Mutations at the interface of a minibinder for a Phenylobacterium DUF6265 family protein

The surface this binder covers is a patch of strands and connecting loops, dotted with lysines and arginines and broken up by prolines, a tyrosine and a short polar stretch containing asparagine and glycine. The target is a DUF6265 family protein from Phenylobacterium, and the binder is a 93-residue minibinder. Every structure and every binding result described here was computed, and none was measured.

Target sequence: MRFLLAGAAALSLAASTGWAAEPTDPLAWYDGTWCTPVGPRQICERWGPPMAGLKVGTSQAVKDGKTVEIELVTIDISGPRAQVQVSINGRPPIPFAETARTATSMTFENPNHDYPQRIRYWREGELLKAEISMLDGSRANGWSYTRVQ
Starting binder sequence: DDELIIDVGVITDPDDPDNGFNYIDYDFYDEDGNELDEDLLDDVDVQIWRDGDDVVVEVSAGDNEVEVTSPLEDVDDDGKRVRRSRLRARIRR

The predicted pose of the binder on its target:
Amino acid sequence: MRFLLAGAAALSLAASTGWAAEPTDPLAWYDGTWCTPVGPRQICERWGPPMAGLKVGTSQAVKDGKTVEIELVTIDISGPRAQVQVSINGRPPIPFAETARTATSMTFENPNHDYPQRIRYWREGELLKAEISMLDGSRANGWSYTRVQ
Amino acid sequence: DDELIIDVGVITDPDDPDNGFNYIDYDFYDEDGNELDEDLLDDVDVQIWRDGDDVVVEVSAGDNEVEVTSPLEDVDDDGKRVRRSRLRARIRR
Repeated sequence: MRFLLAGAAALSLAASTGWAAEPTDPLAWYDGTWCTPVGPRQICERWGPPMAGLKVGTSQAVKDGKTVEIELVTIDISGPRAQVQVSINGRPPIPFAETARTATSMTFENPNHDYPQRIRYWREGELLKAEISMLDGSRANGWSYTRVQ
Repeated sequence: DDELIIDVGVITDPDDPDNGFNYIDYDFYDEDGNELDEDLLDDVDVQIWRDGDDVVVEVSAGDNEVEVTSPLEDVDDDGKRVRRSRLRARIRR
């Protein structure tokens, strides 16, 4: 008799409901607070889980105790390829489209941007690595982040 | 007709010497040697990248653009080899 609740797959099986866990965030490996090494200039990025298929993150550069640059970044993961918008210091956003991804890496590109045209992020153990470049990999510059939260 | 001076310092990661820089710092000065606040220089853009054993710095200010290249040099840091460079760029704004 009490099994009706259980037999009502709903109650015991909840499997008949629409409350299934959120789809896996393919960029969950990127979540956290990530900072470059301590120095006269330090950059920290802050990322968290998506809402409605959109990740929103920030980057903040500090020099001598003063913020000298901020970025607002959105990553729309609702479609088959992620779409990124980067706004530096409140300027109009620059779009980048995902061109490659693995379980712990992502590549975004905009061939029409002056520089960078390619942005790569990937994990190496505890590190988050970043690189920007032209599409062909020329003019590359990169750095490493460690997790601080 | 003001001239800006940009001093740039870079150091590579000794454990990943070919992947950019572990540390980048740059400071701005006027032609009299007074340090300028970076956040007041809204028409200045600095791009830094690695070209083999060199570091390249490109500065734009208004309609002007300058590019400076300097070799990365090995430095012994307590038994670890790092590579570093300091560059100075001058540009009129």

In the starting model, acids on the binder faced bases on the target: D16 paired with K129, D25 and D27 with K63, E38 with R41, D39 with K66, and E58 with R139. Between these charges, the binder's F21 lay against the target's N141, Y23 against G39 and P40, Y26 against R41, Q47 against Y115, and W49 against R139. Binder strand 3 also hydrogen bonded through its backbone, from I48 to N141 and from R50 to A140. Each round below changed one or two binder residues in the current parent, and a changed design became the new parent only if it was predicted to bind better.

1. Round 1 combined F21->N, in a loop, with W49->Y, on strand 3. Predicted affinity decreased, so the parent stayed. F21 had rested on the target's N141 and shared a backbone-to-backbone hydrogen bond with G142, while W49 had covered R139. The model could not place the double mutant reliably, so its new contacts can't be read. One plausible cause is that asparagine, small and polar, replaced little of the phenylalanine's apolar surface, but the two mutations were not separated.

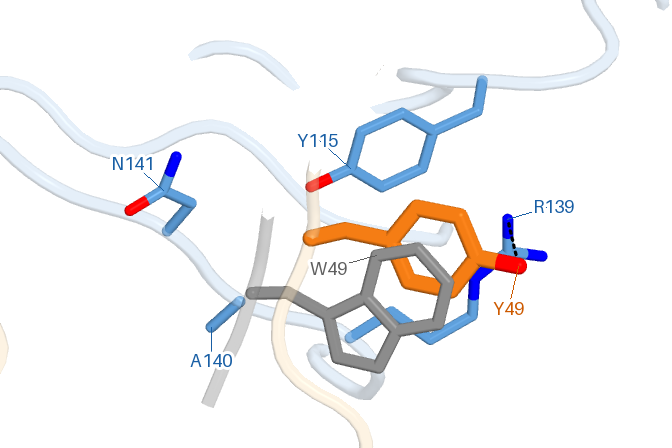
Close-up of W49->Y, with the old side chain in gray, the new one in orange and target residues Y115, R139, A140 and N141 in blue. These views use one predicted model apiece and draw its polar contacts as dashes; the text goes by what most predictions agree on, which may be fewer bonds.

2. Round 2 paired G20->I, in the loop before strand 2, with N22->I, at the start of that strand. Predicted binding was reduced, and the parent was kept. Both positions had made only light contact, G20 with the target's N141 and G142, and N22 with P37. No dependable placement came out for the variant. Isoleucine is much bulkier than glycine, which may have been a problem so close to the target, though N22->I could equally be to blame.

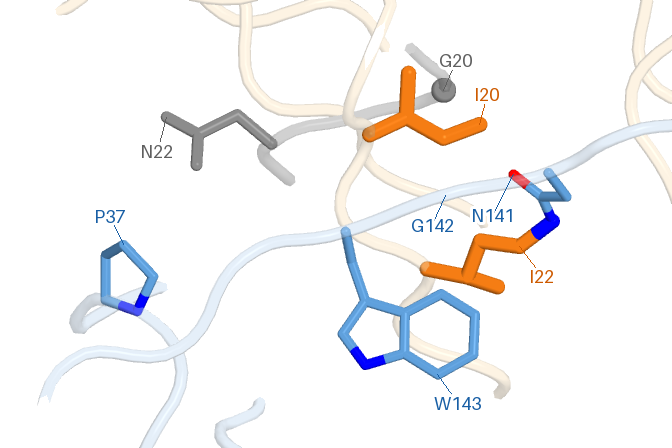
Close-up of G20->I and N22->I, with target residues P37, N141, G142 and W143 drawn.

3. Round 3 joined D13->E and E38->K, both in loops. Predicted affinity fell, and the parent carried on. D13 had only brushed the target's S144, whereas E38 had formed a salt bridge with R41. The variant's own interface was too uncertain to interpret. Lysine puts a positive charge where a negative one had faced an arginine, so repulsion is a reasonable inference, with the caveat that D13->E came along too.

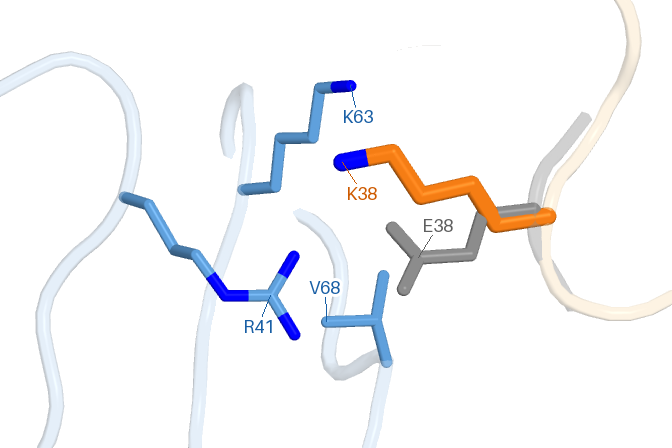
Close-up of E38->K, the variant laid onto the earlier design's pose, with target residues R41, K63 and V68 drawn.

4. Round 4 brought together I24->R and Y26->A, both on strand 2. Predicted binding was reduced, so neither was kept. I24 had sat lightly near the target's R41 and N141. Y26 had covered R41 with its side chain and hydrogen bonded to K63 through its backbone. The model gave no trustworthy position for the mutant. Alanine is probably too small to replace the tyrosine's cover over R41, but the share owed to I24->R is unknown.

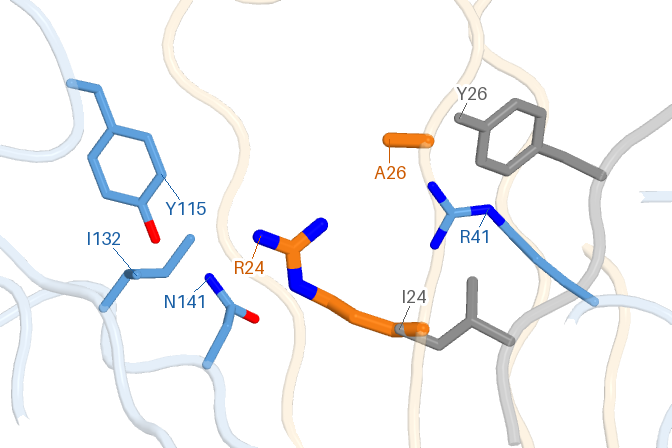
Close-up of I24->R and Y26->A, with target residues R41, Y115, I132 and N141 drawn.

5. Round 5 tested G20->D alone. Predicted affinity decreased, and the parent was unchanged. G20 had made slight contact with the target's N141 and G142, and the aspartate variant could not be positioned with confidence. The old contacts don't explain the drop by themselves. The simplest guess is size, since any side chain here takes up room that glycine leaves free.

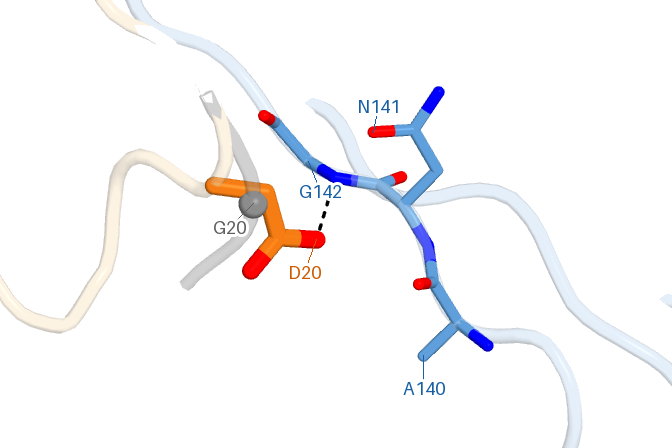
Close-up of G20->D, with target residues A140, N141 and G142 drawn.

6. Round 6 combined F21->K with Y23->F. Predicted affinity fell, and the parent remained in place. F21 had lain against the target's N141 and bonded backbone to backbone with G142, while Y23, on strand 2, had rested on G39 and P40. The new contacts could not be resolved. Y23->F keeps the aromatic ring and removes only a hydroxyl, while F21->K trades a ring for a charged, flexible chain. The second looks the likelier cause, but the pair was never split.

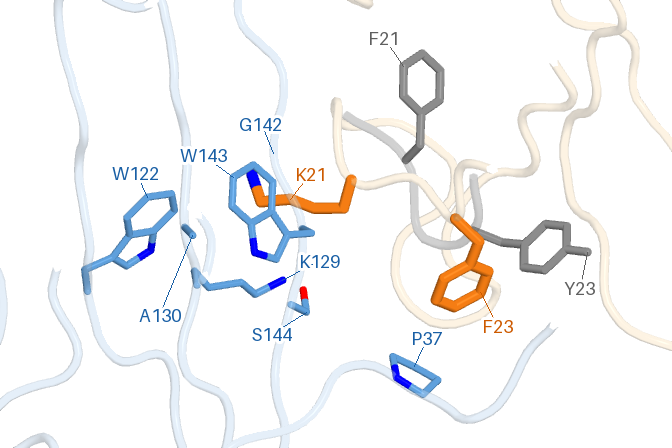
Close-up of F21->K and Y23->F, with target residues P37, W122, K129, A130, G142, W143 and S144 drawn.

7. Round 7 paired Y26->F with E38->A. Predicted binding was reduced, and the parent stayed. Y26 had covered the target's R41, and E38 had held a salt bridge to the same arginine. Again the mutant complex was too poorly defined to read. Alanine carries no charge and cannot form that salt bridge, which may account for the loss. How much the missing tyrosine hydroxyl added can't be told.

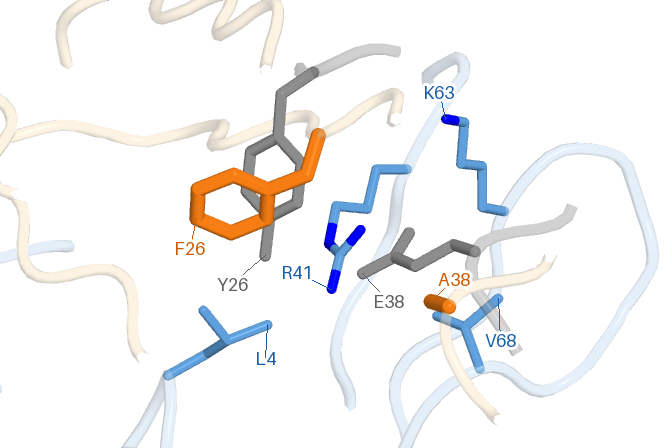
Close-up of Y26->F and E38->A, with target residues L4, R41, K63 and V68 drawn.

8. Round 8 tested Q47->I alone, on strand 3. Predicted affinity increased, and the mutant became the new parent. Q47 had rested against the target's Y115 and hydrogen bonded to R139. I47 kept the contact with Y115 and gave up the bond to R139. Elsewhere, the binder's N22 gained a hydrogen bond to the backbone of S144. A likely reason is that an apolar side chain suits the tyrosine ring better than an amide does.

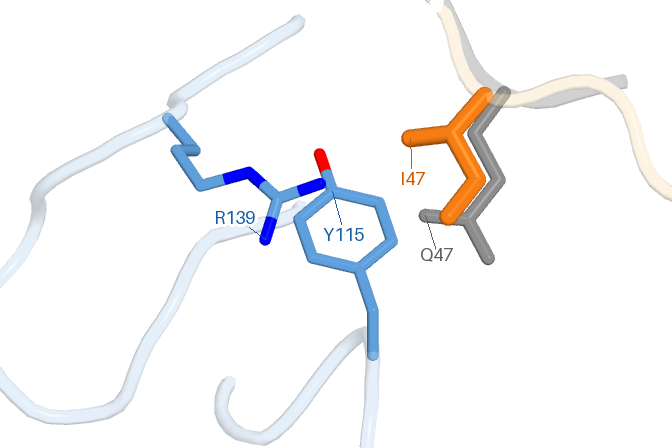
Close-up of Q47->I, with target residues Y115 and R139 drawn.

9. Round 9 combined N19->P, in the loop before strand 2, with I24->Q, on the strand itself. Predicted binding was greatly improved, and both mutations were carried forward. N19 had only skimmed the target's K129, G142 and S144, while P19 sat firmly against E131 and A140. I24 had touched R41 and N141 lightly. Q24 hydrogen bonded to N141 and to the backbone of G142, and also lay against W143. Nearby, the binder's D18 gained a salt bridge with K129, though it also came close to the like-charged E124. D25 now covered R41, while N22 lost its contacts with P37 and S144. Glutamine can hydrogen bond through its side chain and isoleucine cannot, which probably helped, but the gain belongs to the pair.

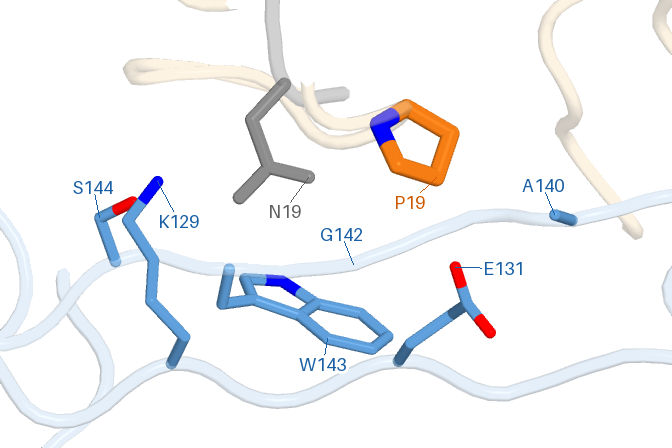
Close-up of N19->P, with target residues K129, E131, A140, G142, W143 and S144 drawn.

10. Round 10 joined Y23->W, on strand 2, with R50->L, on strand 3. Predicted affinity fell, so the parent was retained. W23 still lay against the target's P40, as Y23 had. R50's backbone-to-backbone hydrogen bond with A140 was gone, leaving L50 with a faint touch there. The binder also lost P19's contact with A140, Q24's with W143, and the D39 salt bridge to K66. These losses fit the weaker prediction, but they can't be assigned to one mutation.

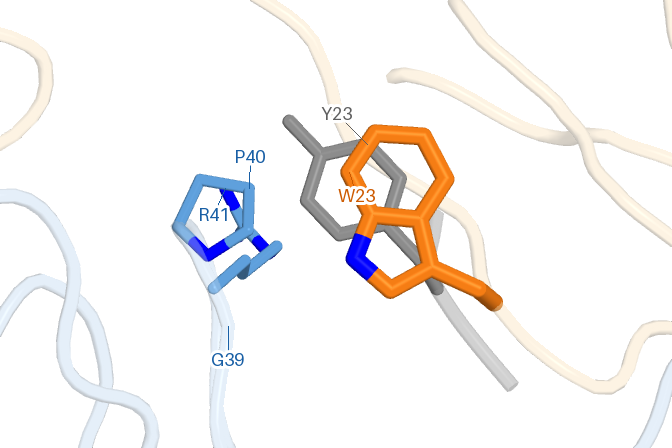
Close-up of Y23->W, with target residues G39, P40 and R41 drawn.

11. Round 11 tested I48->E alone, on strand 3. Predicted affinity decreased sharply, and the parent stayed. I48's backbone hydrogen bond to the target's N141 survived, and the glutamate side chain added another to the same residue. In exchange, Q24 lost its bond to N141 and its contact with W143, and D25 no longer covered R41. It appears that the new polar side chain competed with Q24 for N141, a poor trade overall.

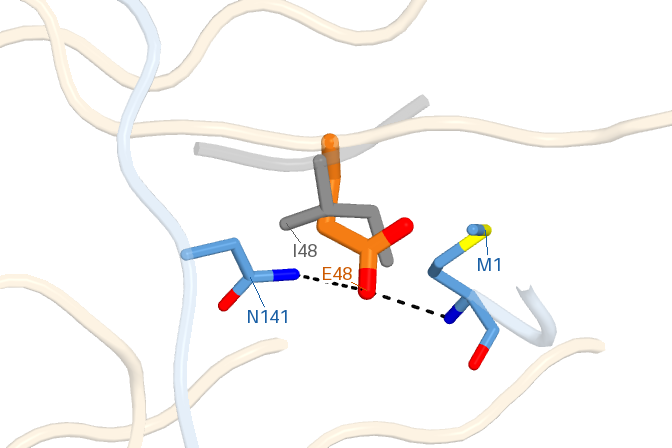
Close-up of I48->E, with target residues M1 and N141 drawn.

12. Round 12 paired Q24->L with D25->Q, neighbors on strand 2. Predicted binding was greatly reduced, and neither was kept. Q24 had hydrogen bonded to the target's N141 and the backbone of G142 while lying against W143. D25 had made salt bridges with R41 and K63. The double mutant had no reliable placement. Leucine cannot make those side-chain hydrogen bonds and neutral glutamine cannot make salt bridges, so lost polar pairing is the natural inference, without a way to weigh one against the other.

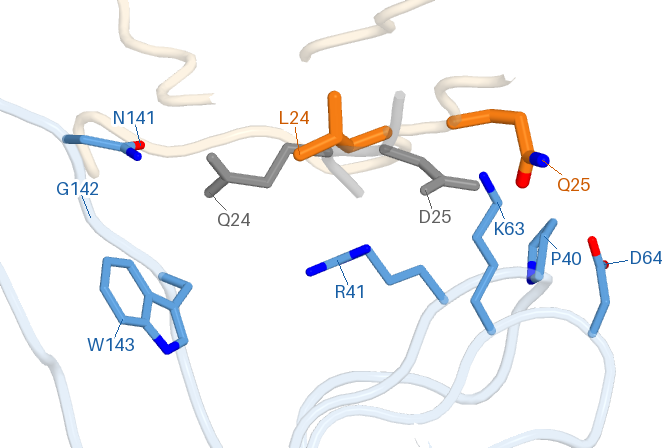
Close-up of D25->Q and Q24->L, with target residues P40, R41, K63, D64, N141, G142 and W143 drawn.

13. Round 13 combined G20->N with I48->Y. Predicted affinity decreased, and the parent held. Local contacts actually grew: N20 lay against the target's G142 and W143 and hydrogen bonded to S144 and the backbone of W143, Y48 covered N141 while keeping its backbone bond there, and P19 gained a backbone-to-backbone bond with G142. But Q24 lost its hydrogen bond to N141 and its contact with W143. Crowding by larger side chains may have pushed Q24 aside, though which one did so is unclear.

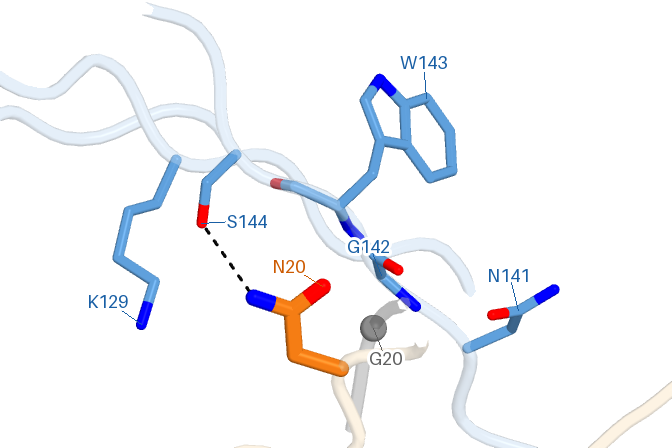
Close-up of G20->N, with target residues K129, N141, G142, W143 and S144 drawn.

14. Round 14 brought together Y26->L, on strand 2, and E58->D, on strand 4. Predicted binding was reduced, and the parent remained. In this parent Y26 made only light contact with the target's R41 and K63, and L26 did the same. E58 had been close to R139, but D58 made no lasting contact, perhaps because aspartate is shorter. The binder's E67 picked up a salt bridge with R139. Against that, D25 lost its salt bridge and side-chain cover at R41, and Q24 came away from W143. The pair can't be untangled.

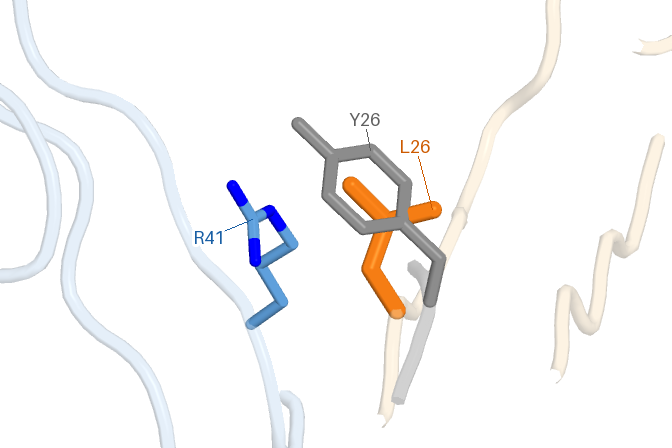
Close-up of Y26->L, with target residue R41 drawn.

15. Round 15 joined S85->A and I91->V, both on strand 7. Predicted affinity rose, and the double mutant became the new parent. Neither position had a lasting contact with the target before or after the change, and both mutations are small. The contacts therefore don't explain the gain, nor do they show which mutation mattered.

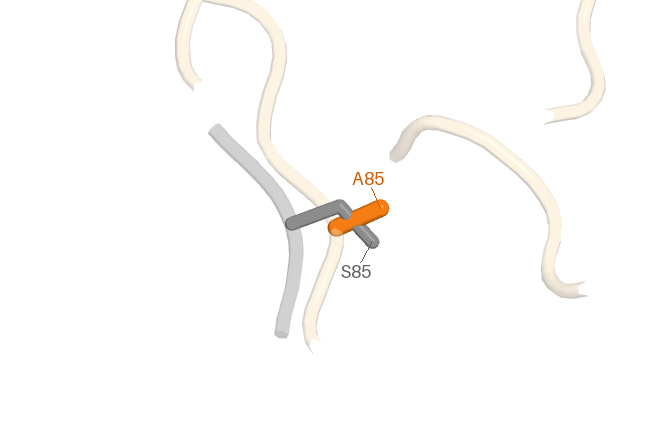
Close-up of S85->A, with no target residue close enough to be drawn.

16. Round 16 tested D7->E alone, on strand 1. Predicted binding was essentially unchanged, and the parent was kept. D7 had no lasting contact with the target, and neither did E7. The mutation preserves the negative charge and lengthens the side chain slightly, so a flat result away from the interface is unsurprising.

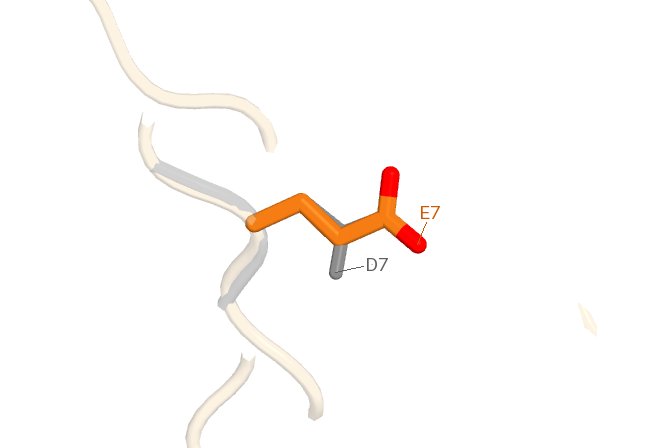
Close-up of D7->E, with no target residue close enough to be drawn.

17. Round 17 paired G20->D with D42->P, both in loops. Predicted affinity fell, and the parent stayed. D20 formed a salt bridge with the target's K129, hydrogen bonded to S144 and lay against W143, and F21 gained a backbone-to-backbone bond with G142. P42 merely grazed R91. Meanwhile Q24 lost its bond to the backbone of G142 and its contact with W143, and D45 lost its salt bridge to R91. The new contacts apparently didn't make up for the old ones, but the blame can't be divided.

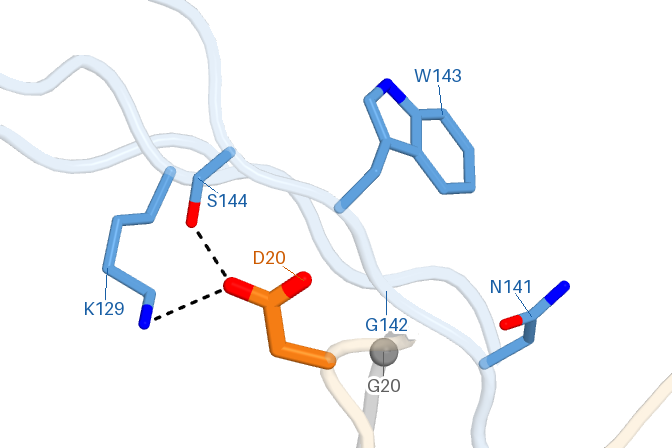
Close-up of G20->D, with target residues K129, N141, G142, W143 and S144 drawn.

18. Round 18 combined Y23->Q, on strand 2, with D39->A, in a loop. Predicted binding was about the same, and the parent was not replaced. Y23 had rested on the target's P40, and Q23 made no lasting contact. D39 had lain against V68, where A39 left only a light touch on T67 and V68. In return, D25 reached P40, and the binder's D27 no longer sat close to the like-charged D64. Relief of that repulsion may have offset the lost contacts.

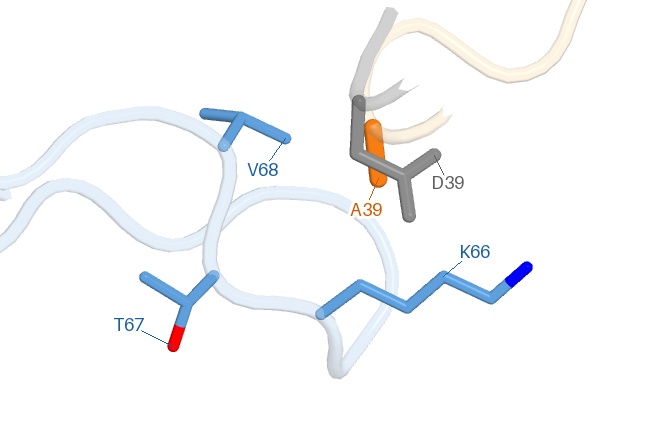
Close-up of D39->A, with target residues K66, T67 and V68 drawn.

The best design overall was the parent set in round 15, which carries N19->P, I24->Q, Q47->I, S85->A and I91->V. Its predicted affinity was far higher than that of the starting binder, and its modelled interface was well defined.

Final binder sequence: DDELIIDVGVITDPDDPDPGFNYQDYDFYDEDGNELDEDLLDDVDVIIWRDGDDVVVEVSAGDNEVEVTSPLEDVDDDGKRVRRARLRARVRR

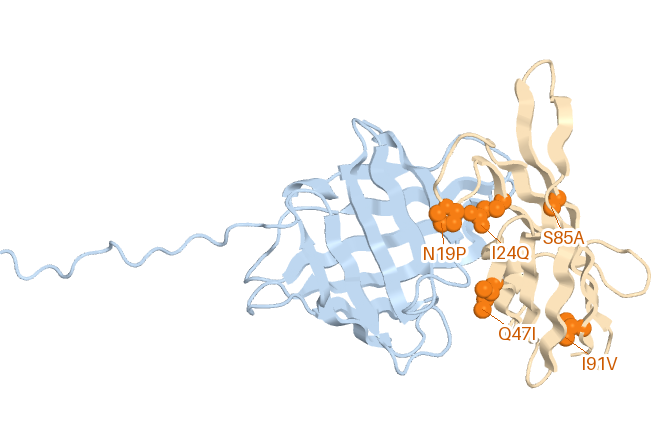
The whole final complex, with the target in pale blue, the binder in pale orange and the side chains that differ from the start as orange spheres.

What this target seems to want, as far as the predictions go, is a set of acids facing its bases, with a few well-chosen polar and apolar side chains between them. For charge, the predictions favor keeping D25 opposite R41 and K63, and E38 opposite R41. Neutral or reversed replacements there went with weaker predicted binding, though always alongside a second mutation. D16 and D18 near K129, D45 near R91 and E58 near R139 fit the same pattern in the final model, but none was tested alone. D39 looks less critical, since its loss was tolerated together with that of Y23.

At the target's N141 to W143 stretch, the favored residue at position 24 is glutamine, which can hydrogen bond there. Arginine and leucine fared worse, each in a pair. P19 arrived with Q24 and shares the credit. Position 20 favors glycine: isoleucine, asparagine and aspartate all lowered predicted affinity, and aspartate did so even alone. Position 48 favors isoleucine, because glutamate alone was strongly unfavorable and tyrosine did poorly in a pair. In several weaker variants Q24 lost contacts, so new bonds near N141 are a poor bargain if they disturb it.

For apolar contact, isoleucine at position 47 against Y115 is the clearest single gain. F21 and Y26 are best left aromatic, and Y26 best left as tyrosine, although every test of them was paired. Position 23 is more open, as glutamine there was tolerated alongside D39->A. Finally, S85->A and I91->V are a reminder that predicted affinity can move without any change in direct contact, for reasons this interface does not reveal.